Researcher: The target is 4-oxalocrotonate tautomerase from Cyanophyceae: MPVTLIELSQSINLEDKQQMVTFVHTTMVEILKIPESDRLVRVIEYDSNNFYPPLNASDKYALITISMFPGRSLESKKLLYQKLCQGLETFGFSPTDTRIIINEIPAENWGLRGGISGDELL

The starting binder is a nanobody: EVQLVESGGGLVQPGRSLTLSCAASGFTVERFIMGWYRQAPGKQRELVAAIDGSYTEYADSVKGRFTISRDNAKNSIYLQMNSLRPEDTALYYCARILLDYALGPGVWGQGTQVTVSS

Backbone model:
Amino acid sequence: MPVTLIELSQSINLEDKQQMVTFVHTTMVEILKIPESDRLVRVIEYDSNNFYPPLNASDKYALITISMFPGRSLESKKLLYQKLCQGLETFGFSPTDTRIIINEIPAENWGLRGGISGDELL
Amino acid sequence: EVQLVESGGGLVQPGRSLTLSCAASGFTVERFIMGWYRQAPGKQRELVAAIDGSYTEYADSVKGRFTISRDNAKNSIYLQMNSLRPEDTALYYCARILLDYALGPGVWGQGTQVTVSS
């Protein structure tokens, strides 16, 4: 059920992008205990005129926004942040140049699997 | 009313094959993640196989030997079990799986016993 948007301040090559998508999804499967099939990861790469990182960051910046069901523990979220930041280093994004946001969306506010509300899938 | 009814369990010799069936009512199996769990004596229930659309997932211990499938017209799922071993002896459950695996399945069948013994 997680819906993930990866926003990058720069383009990366296709192979790295595919590996990043796989890494992010696999990390969420492990930590959030979701089915492997439940993948929805999107990547947007910005021109420099359309992305302005924090002033204390480099110009190679990543913003990861994850919308998901409520109910995961703060401990799981902290581990997720750590693992994602560490793993993005292999793609050239230092941990100080990665920001992660979680949107917890109540299960009844999800329309899934042809119009089933998310509360019926929990 | 949502129901899952397993059938096809039995006593079989090692190396033989068995097919388990699960008929579902009250919902359409195609729209959900469906799966098979098993519980051996003295052990916890474990996921054996899951099907979600065309995507299938298997426990390492059964990869290459077991195949999960779905028949949308019969609203049923199946588990083809080949090359059965004594360690496959368990009560096998059909399940409708939640999108959070830590919660376990939301709906279980009653289970069907598979015993693999010489």
């Amino acid at each position: 059920m997680p819906v993930t948007l990866i926003e990058l301040s720069q383009s990366i090559n296709l192979e790295d992008k595919q590996q990043m998508v796989t890494f992010v999804h696999t990390t969420m499967v492990e930590i959030l205990k979701i089915p492997e099939s439940d993948r929805l990861v999107r990547v947007i790469e910005y021109d420099s005129n359309n992305f302005y990182p924090p002033l204390n960051a480099s110009d190679k910046y990543a913003l990861i926004t994850i919308s998901m069901f409520p109910g995961r523990s703060l401990e799981s979220k902290k581990l997720l942040y750590q693992k994602l930041c560490q793993g993005l280093e292999t793609f050239g994004f230092s941990p100080t140049d990665t920001r992660i946001i979680i949107n917890e969306i109540p299960a009844e506010n999800w329309g899934l699997r042809g119009g089933i509300s998310g509360d019926e899938l929990l | 009313e949502v129901q899952l009814v397993e059938s096809g369990g039995g006593l079989v010799q090692p190396g033989r094959s068995l097919t388990l069936s699960c008929a579902a009512s009250g919902f359409t199996v195609e729209r959900f993640i469906m799966g098979w769990y098993r519980q051996a004596p003295g052990k916890q229930r474990e996921l054996v196989a899951a099907i979600d659309g065309s995507y299938t997932e298997y426990a390492d211990s059964v990869k290459g030997r077991f195949t999960i499938s779905r028949d949308n017209a019969k609203n049923s799922i199946y588990l083809q079990m080949n090359s059965l071993r004594p360690e496959d002896t368990a009560l096998y459950y059909c399940a409708r799986i939640l999108l959070d695996y830590a919660l376990g399945p939301g709906v279980w069948g009653q289970g069907t016993q598979v015993t693999v013994s010489s």

Where does it sit?

Modeller: Mostly against target loops, at Met1, Leu32 to Asp38, Phe69 to Arg72 and Leu112 to Ile116, plus the partly helical end, Glu120 to Leu122. All structures and binding outcomes here are computed, not measured. Numbering is sequential along each chain, without an antibody scheme. Mutated residues belong to the binder, their contact partners to the target.

Researcher: What comes of p.Leu98Asn, p.Tyr101Asn and p.Leu103Glu in CDR3?

Modeller: Leu98 rests against the target's Leu122, which Leu103 grazes. Tyr101 contacts Pro35 and pairs backbones with Lys33. The modelled interface improves, making this the incumbent, the design that subsequent mutations build on. Asn98 keeps Leu122 and Asn101 largely disengages, while Glu103 forms a salt bridge with Lys33, plausibly outweighing that loss.

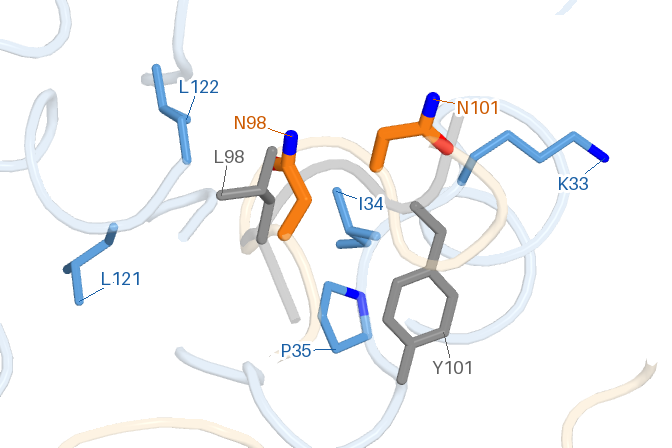
Binder mutations p.Leu98Asn and p.Tyr101Asn near Lys33, Pro35 and Leu122, with old side chains gray, new ones orange and target residues blue. Only one of the repeated predictions is pictured each time, with dashes for its possible hydrogen bonds; the text counts only contacts that most of the models share.

Researcher: And p.Val29Ile with p.Leu99Ile?

Modeller: Val29, in CDR1, has no stable contact. Leu99 meets Met1, Asp38 and Leu121, pairing backbones with the last. Predicted binding is improved, and both mutations are kept. Ile99 adds Phe69, and the binder's Phe32 gains contact with Ile116. Isoleucine's branching may fit this largely hydrophobic patch better.

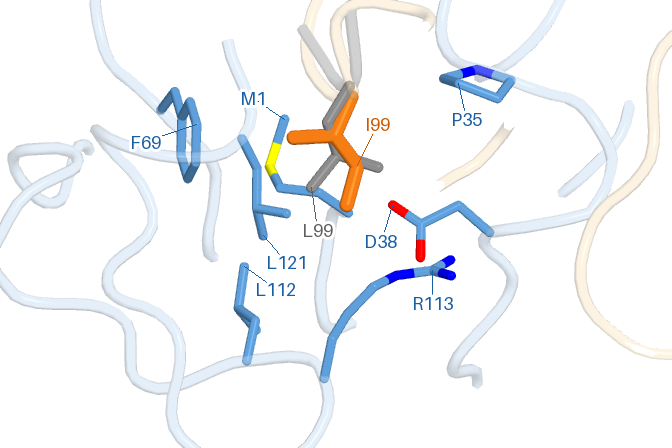
Mutation p.Leu99Ile among target Met1, Asp38, Phe69 and Leu121.

Researcher: What about p.Ile97Phe, p.Asn98Trp and p.Asp100Gly?

Modeller: Ile97 skims Pro35 and Leu121, and Asn98 contacts Leu122. Asp100 lies against Met1 and Phe69, holding Arg72 by a salt bridge and a backbone hydrogen bond. This trial is predicted to impair binding severely, and the incumbent stays. No reliable complex emerges; added bulk and the lost charge are both possible causes.

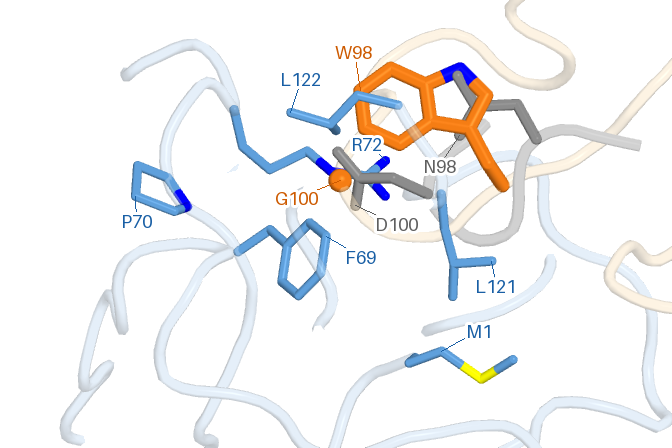
Mutations p.Asp100Gly and p.Asn98Trp beside target Phe69, Arg72 and Leu122.

Researcher: How do p.Glu57Asp and p.Arg96Phe fare?

Modeller: Glu57, in CDR2, sits near the similarly charged Glu36, and Arg96 brushes Glu120 and Leu122. Predicted binding is greatly reduced, so neither is kept. The variant cannot be placed confidently, and those sparse original contacts do not explain why.

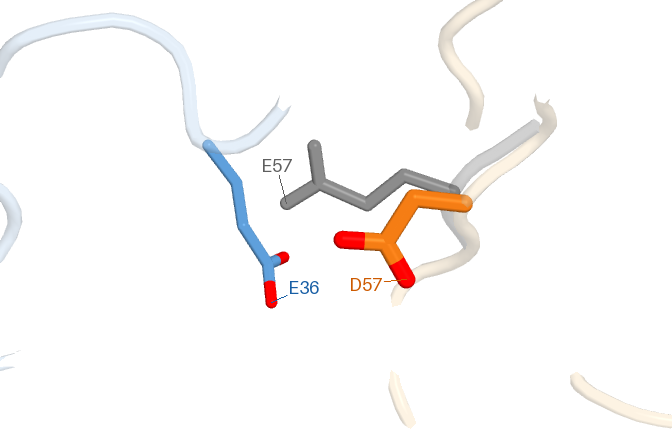
Mutation p.Glu57Asp near target Glu36, overlaid on the earlier pose.

Researcher: And p.Arg96Met, p.Asp100Tyr and p.Ala102Ile?

Modeller: Arg96 is peripheral, Asp100 pairs with Arg72, and Ala102 touches Pro35 while bonding to Lys33's backbone. The modelled interface deteriorates, and the incumbent stands. Tyr100 hydrogen-bonds to Gly71 and Arg72, and Ile102 spreads across Lys33 to Pro35. However, the Arg72 salt bridge disappears, and the binder's Ile99 loses Met1, Asp38 and its backbone bond to Leu121. The larger residues may displace their neighbour.

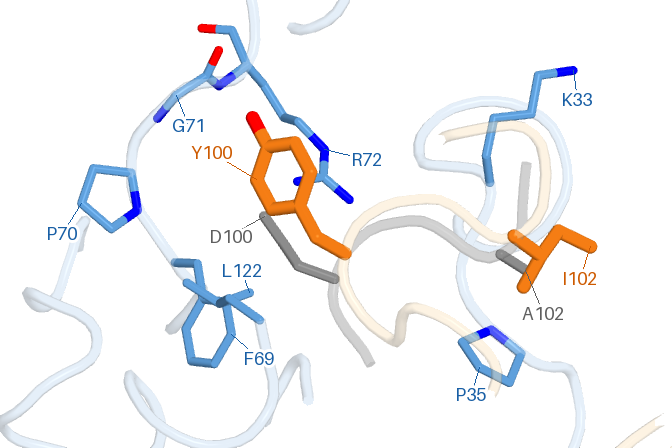
Mutations p.Asp100Tyr and p.Ala102Ile with target Lys33, Pro35, Gly71 and Arg72.

Researcher: What happens with p.Arg31Asp, p.Glu57His and p.Asp100Gln?

Modeller: Arg31, in CDR1, lies along Arg113, Gly114 and Ile116, hydrogen-bonding to Gly114's backbone. Glu57 neighbours Glu36, and Asp100 holds Arg72. The combination is expected to reduce affinity sharply and is dropped. Its placement is uncertain, but it probably disrupts anchors in CDR1 and CDR3 together.

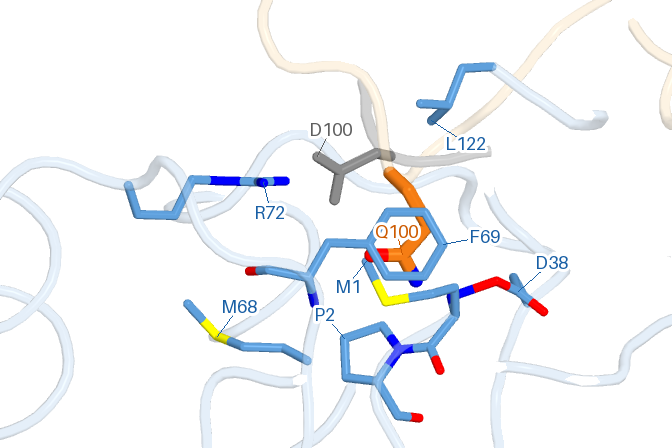
Mutation p.Asp100Gln near target Met1, Phe69 and Arg72, overlaid on the earlier pose.

Researcher: What of p.Glu57Lys, p.Ile99Val and p.Asn101Glu?

Modeller: Glu57 faces Glu36, Ile99 occupies the Phe69 and Leu121 patch, and Asn101 grazes Lys33. Predicted binding is much reduced, and the set is discarded. Both new charges look complementary, yet no dependable pose results. Valine may underfill the patch, though its effect is not isolated.

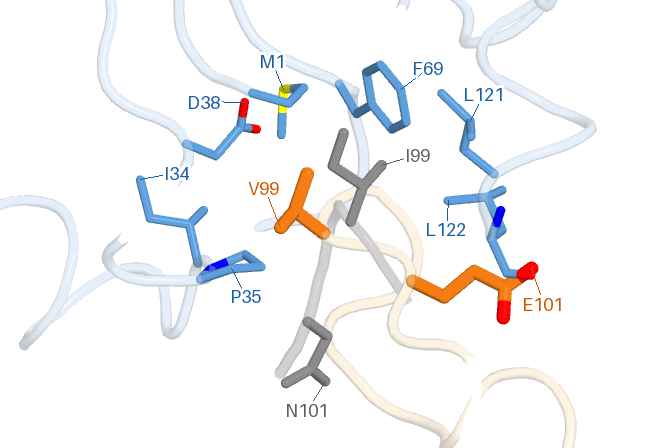
Mutations p.Ile99Val and p.Asn101Glu near target Pro35, Phe69 and Leu121, overlaid on the earlier pose.

Researcher: And p.Glu57Ala, p.Asn98Asp and p.Ala102Lys?

Modeller: The old residues sit by Glu36, Leu122 and the Lys33 to Pro35 stretch, respectively. These mutations are predicted to impair binding heavily, leaving the incumbent in place. Without a trustworthy structure, repulsion between the binder's Lys102 and the target's Lys33 is only a guess.

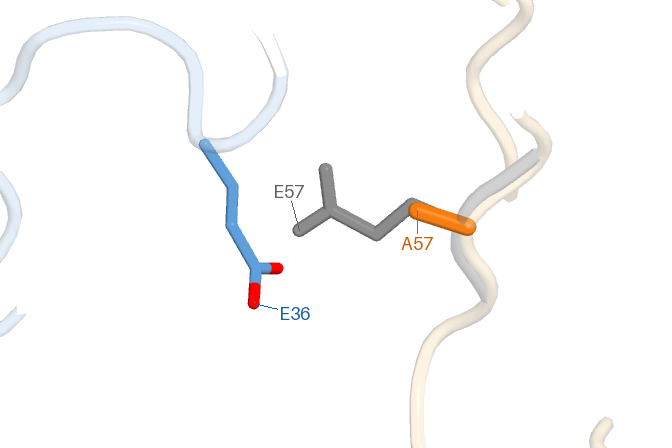
Mutation p.Glu57Ala near target Glu36, overlaid on the earlier pose.

Researcher: How about p.Arg31Tyr, p.Phe32His and p.Asp100Phe?

Modeller: Arg31 bonds to Gly114, Phe32 covers Ile116 and Leu121, and Asp100 pairs with Arg72. The modelled interface deteriorates greatly, and nothing is kept. Tyr31 loses Gly114, His32 makes only glancing contact, and Phe100 reaches Gly71 and Leu122 but cannot form the salt bridge. The binder's Ile99 also loses its backbone bond. Extra hydrophobic contact apparently cannot repay these losses.

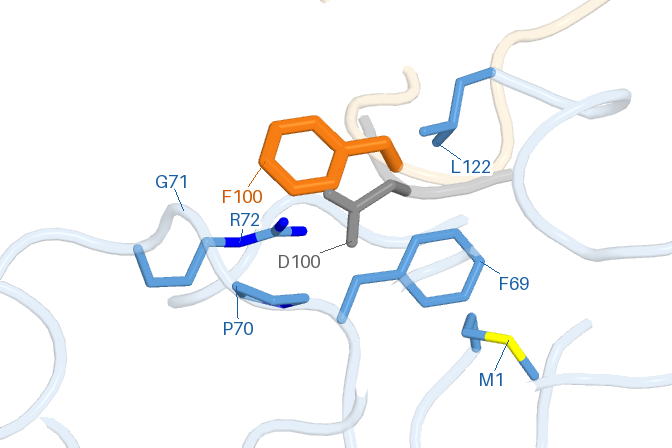
Mutation p.Asp100Phe among target Phe69, Gly71, Arg72 and Leu122.

Researcher: What do p.Phe32Tyr, p.Ala102Val and p.Gly104Lys do?

Modeller: Phe32 covers Ile116 and Leu121, Ala102 meets Pro35 and Lys33's backbone, and Gly104 has no lasting contact. The trial is expected to enhance affinity and becomes the incumbent. Tyr32 retains both partners, Val102 adds packing against Lys33, and Lys104 stays free. The binder's Arg31 gains a backbone hydrogen bond to Arg113, and its Ile99 reaches Pro35. Modest enlargement may tighten the fit, though no single mutation can be credited.

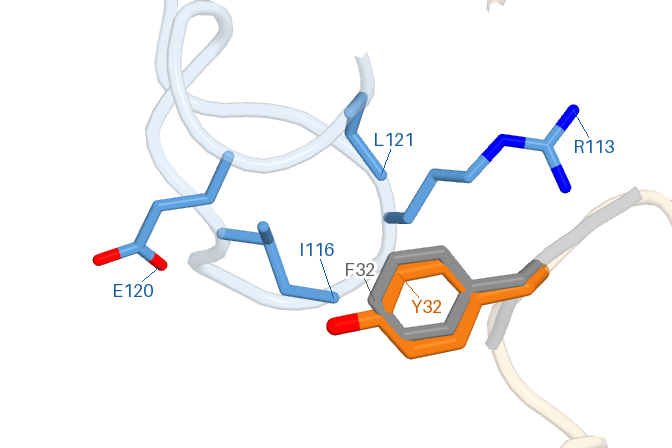
Mutation p.Phe32Tyr beside target Arg113, Ile116, Glu120 and Leu121.

Researcher: And p.Tyr55Leu with p.Asp100Glu?

Modeller: Tyr55, in CDR2, lies against Glu36 and Ser37, hydrogen-bonding to the former, while Asp100 holds Arg72. Predicted binding is reduced, so the incumbent remains. Glu100 preserves the salt bridge, but Leu55 hardly reaches Ser37, and the binder's Ile99 loses Pro35 and Asp38. Either the missing tyrosine or the longer acid could be responsible.

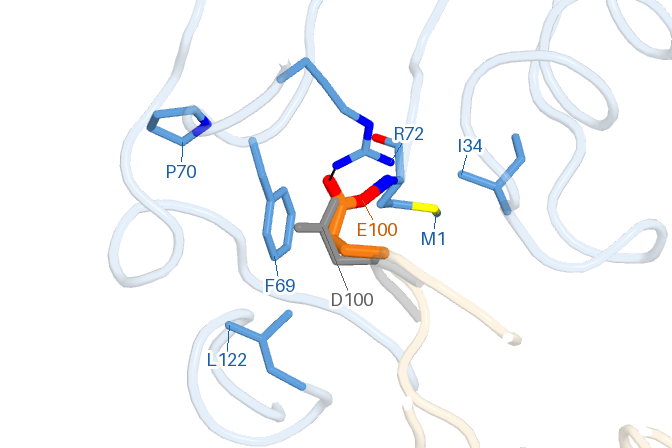
Mutation p.Asp100Glu with target Met1, Phe69, Arg72 and Leu122.

Researcher: What follows from p.Ile99Leu, p.Val102Ala and p.Lys104Gly?

Modeller: All restore starting residues. Ile99 contacts Met1, Pro35, Asp38, Phe69 and Leu121, Val102 meets Lys33 and Pro35, and Lys104 has no steady partner. The reversal is predicted to impair binding and is not adopted. Leu99 loses Pro35 and Phe69, and Ala102 its packing against Lys33, suggesting that beta-branched side chains fit better here.

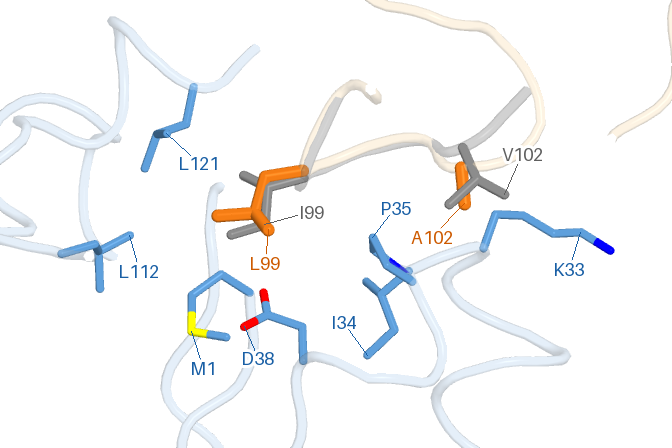
Mutations p.Ile99Leu and p.Val102Ala near target Lys33, Pro35 and Leu121.

Researcher: What about p.Asp100Leu and p.Asn101Arg?

Modeller: Asp100 pairs with Arg72, and Asn101 skims Lys33. The modelled interface deteriorates severely, and both are rejected. Leu100 keeps the backbone bond to Arg72 without the salt bridge. Arg101 bonds to Gly71's backbone but brings positive charge beside Arg72, probably replacing attraction with repulsion.

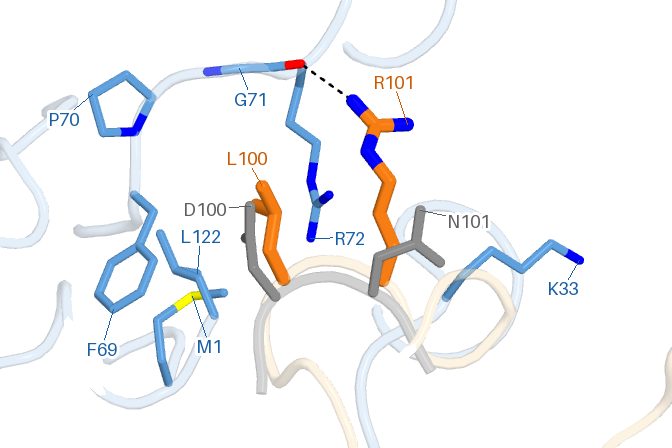
Mutations p.Asp100Leu and p.Asn101Arg beside target Phe69, Gly71 and Arg72.

Researcher: And p.Asn98Ala, p.Pro105Ala and p.Gly106Ser?

Modeller: Asn98 contacts Leu122, Gly106 brushes it, and Pro105 has no regular partner. This set is expected to reduce affinity, and the incumbent holds. Ala98 retains Leu122 and Ser106 bonds to its backbone, but the binder's Arg31 loses its bonds to Arg113 and Gly114. Replacing proline and glycine may reshape CDR3 and shift the nanobody.

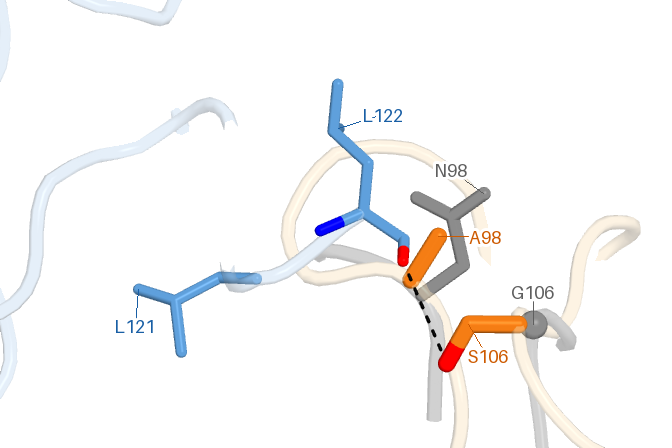
Mutations p.Asn98Ala and p.Gly106Ser by target Leu121 and Leu122.

Researcher: How do p.Tyr32Phe and p.Arg96Asp fare?

Modeller: Tyr32 covers Ile116 and Leu121, and Arg96 just reaches Glu120. Predicted binding is sharply reduced, with no credible pose, and neither is retained. Earlier incumbents carry Phe32, so suspicion falls on Asp96, whose charge might repel the target's Glu120.

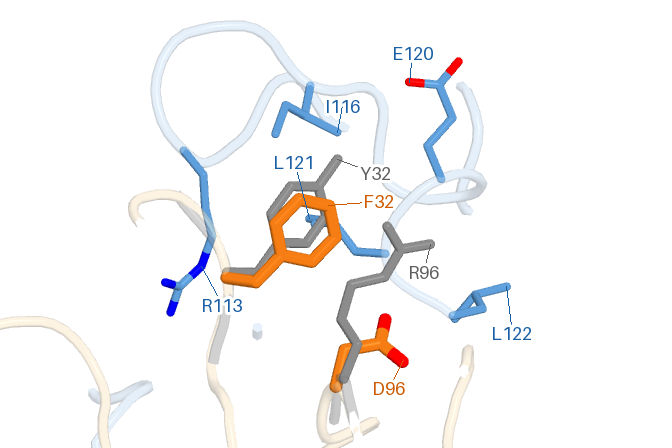
Mutations p.Tyr32Phe and p.Arg96Asp near target Ile116, Glu120 and Leu121, overlaid on the earlier pose.

Researcher: What of p.Ile33Leu, p.Glu57Asp and p.Ile97His?

Modeller: Ile33, in CDR1, contacts Pro35 and Arg113, Glu57 touches Glu36, and Ile97 grazes Pro35 and Leu121. The modelled interface deteriorates greatly, and the incumbent stays. Leu33 loses Arg113, Asp57 remains near Glu36, and His97 only skims Leu121. The binder's Ile99 and Val102 also lose some packing, suggesting a poorer fit around the target's Pro35.

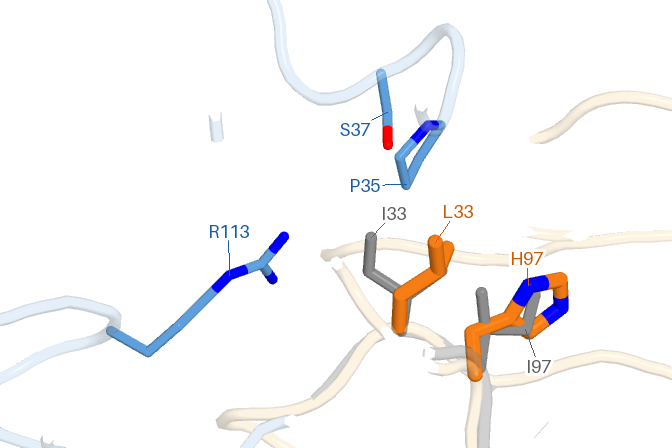
Mutations p.Ile33Leu and p.Ile97His with target Pro35, Ser37 and Arg113.

Researcher: Which design is best overall?

Modeller: The one carrying p.Val29Ile, p.Phe32Tyr, p.Leu98Asn, p.Leu99Ile, p.Tyr101Asn, p.Ala102Val, p.Leu103Glu and p.Gly104Lys. Its interface is confidently modelled, and predicted binding is greatly improved over the start.

Its sequence is: EVQLVESGGGLVQPGRSLTLSCAASGFTIERYIMGWYRQAPGKQRELVAAIDGSYTEYADSVKGRFTISRDNAKNSIYLQMNSLRPEDTALYYCARINIDNVEKPGVWGQGTQVTVSS

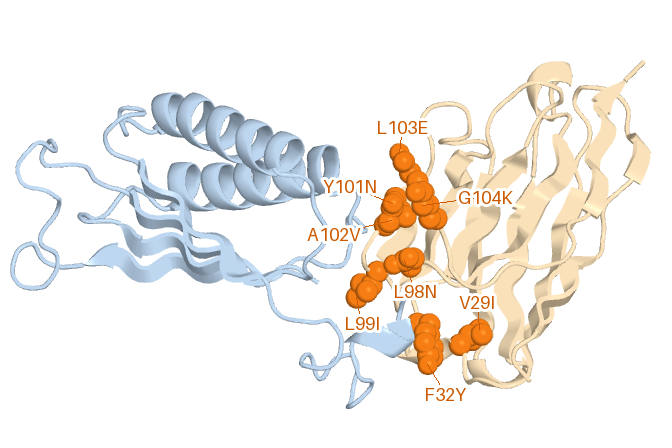
The final complex, with the target pale blue, the binder pale orange and side chains differing from the start as orange spheres.

Researcher: What does this target want from a binder?

Modeller: In CDR3, the predictions favor compact hydrophobic residues interleaved with acids. Ile99 fits among the target's Pro35, Phe69 and Leu121, and Val102 against Lys33 and Pro35, each also making a backbone bond. Asp100 and Glu103 complement Arg72 and Lys33, while Asn98 rests on Leu122.

In CDR1, they favor Arg31 bonding to the target's Gly114, an aromatic Tyr32 over Ile116 and Leu121, and Ile33 against Pro35 and Arg113. In CDR2, Asp52 engages Ser37 and Arg113, and Tyr55 bonds to Glu36.

They argue against trading the binder's Asp100 for bulk, placing positive charge beside the target's Arg72, or gaining contacts at the expense of backbone bonds. Every trial replacing the binder's Glu57 or Arg96 also reduces predicted binding, despite their unpromising contacts. Because the mutations always come in groups, each single-position preference remains an inference.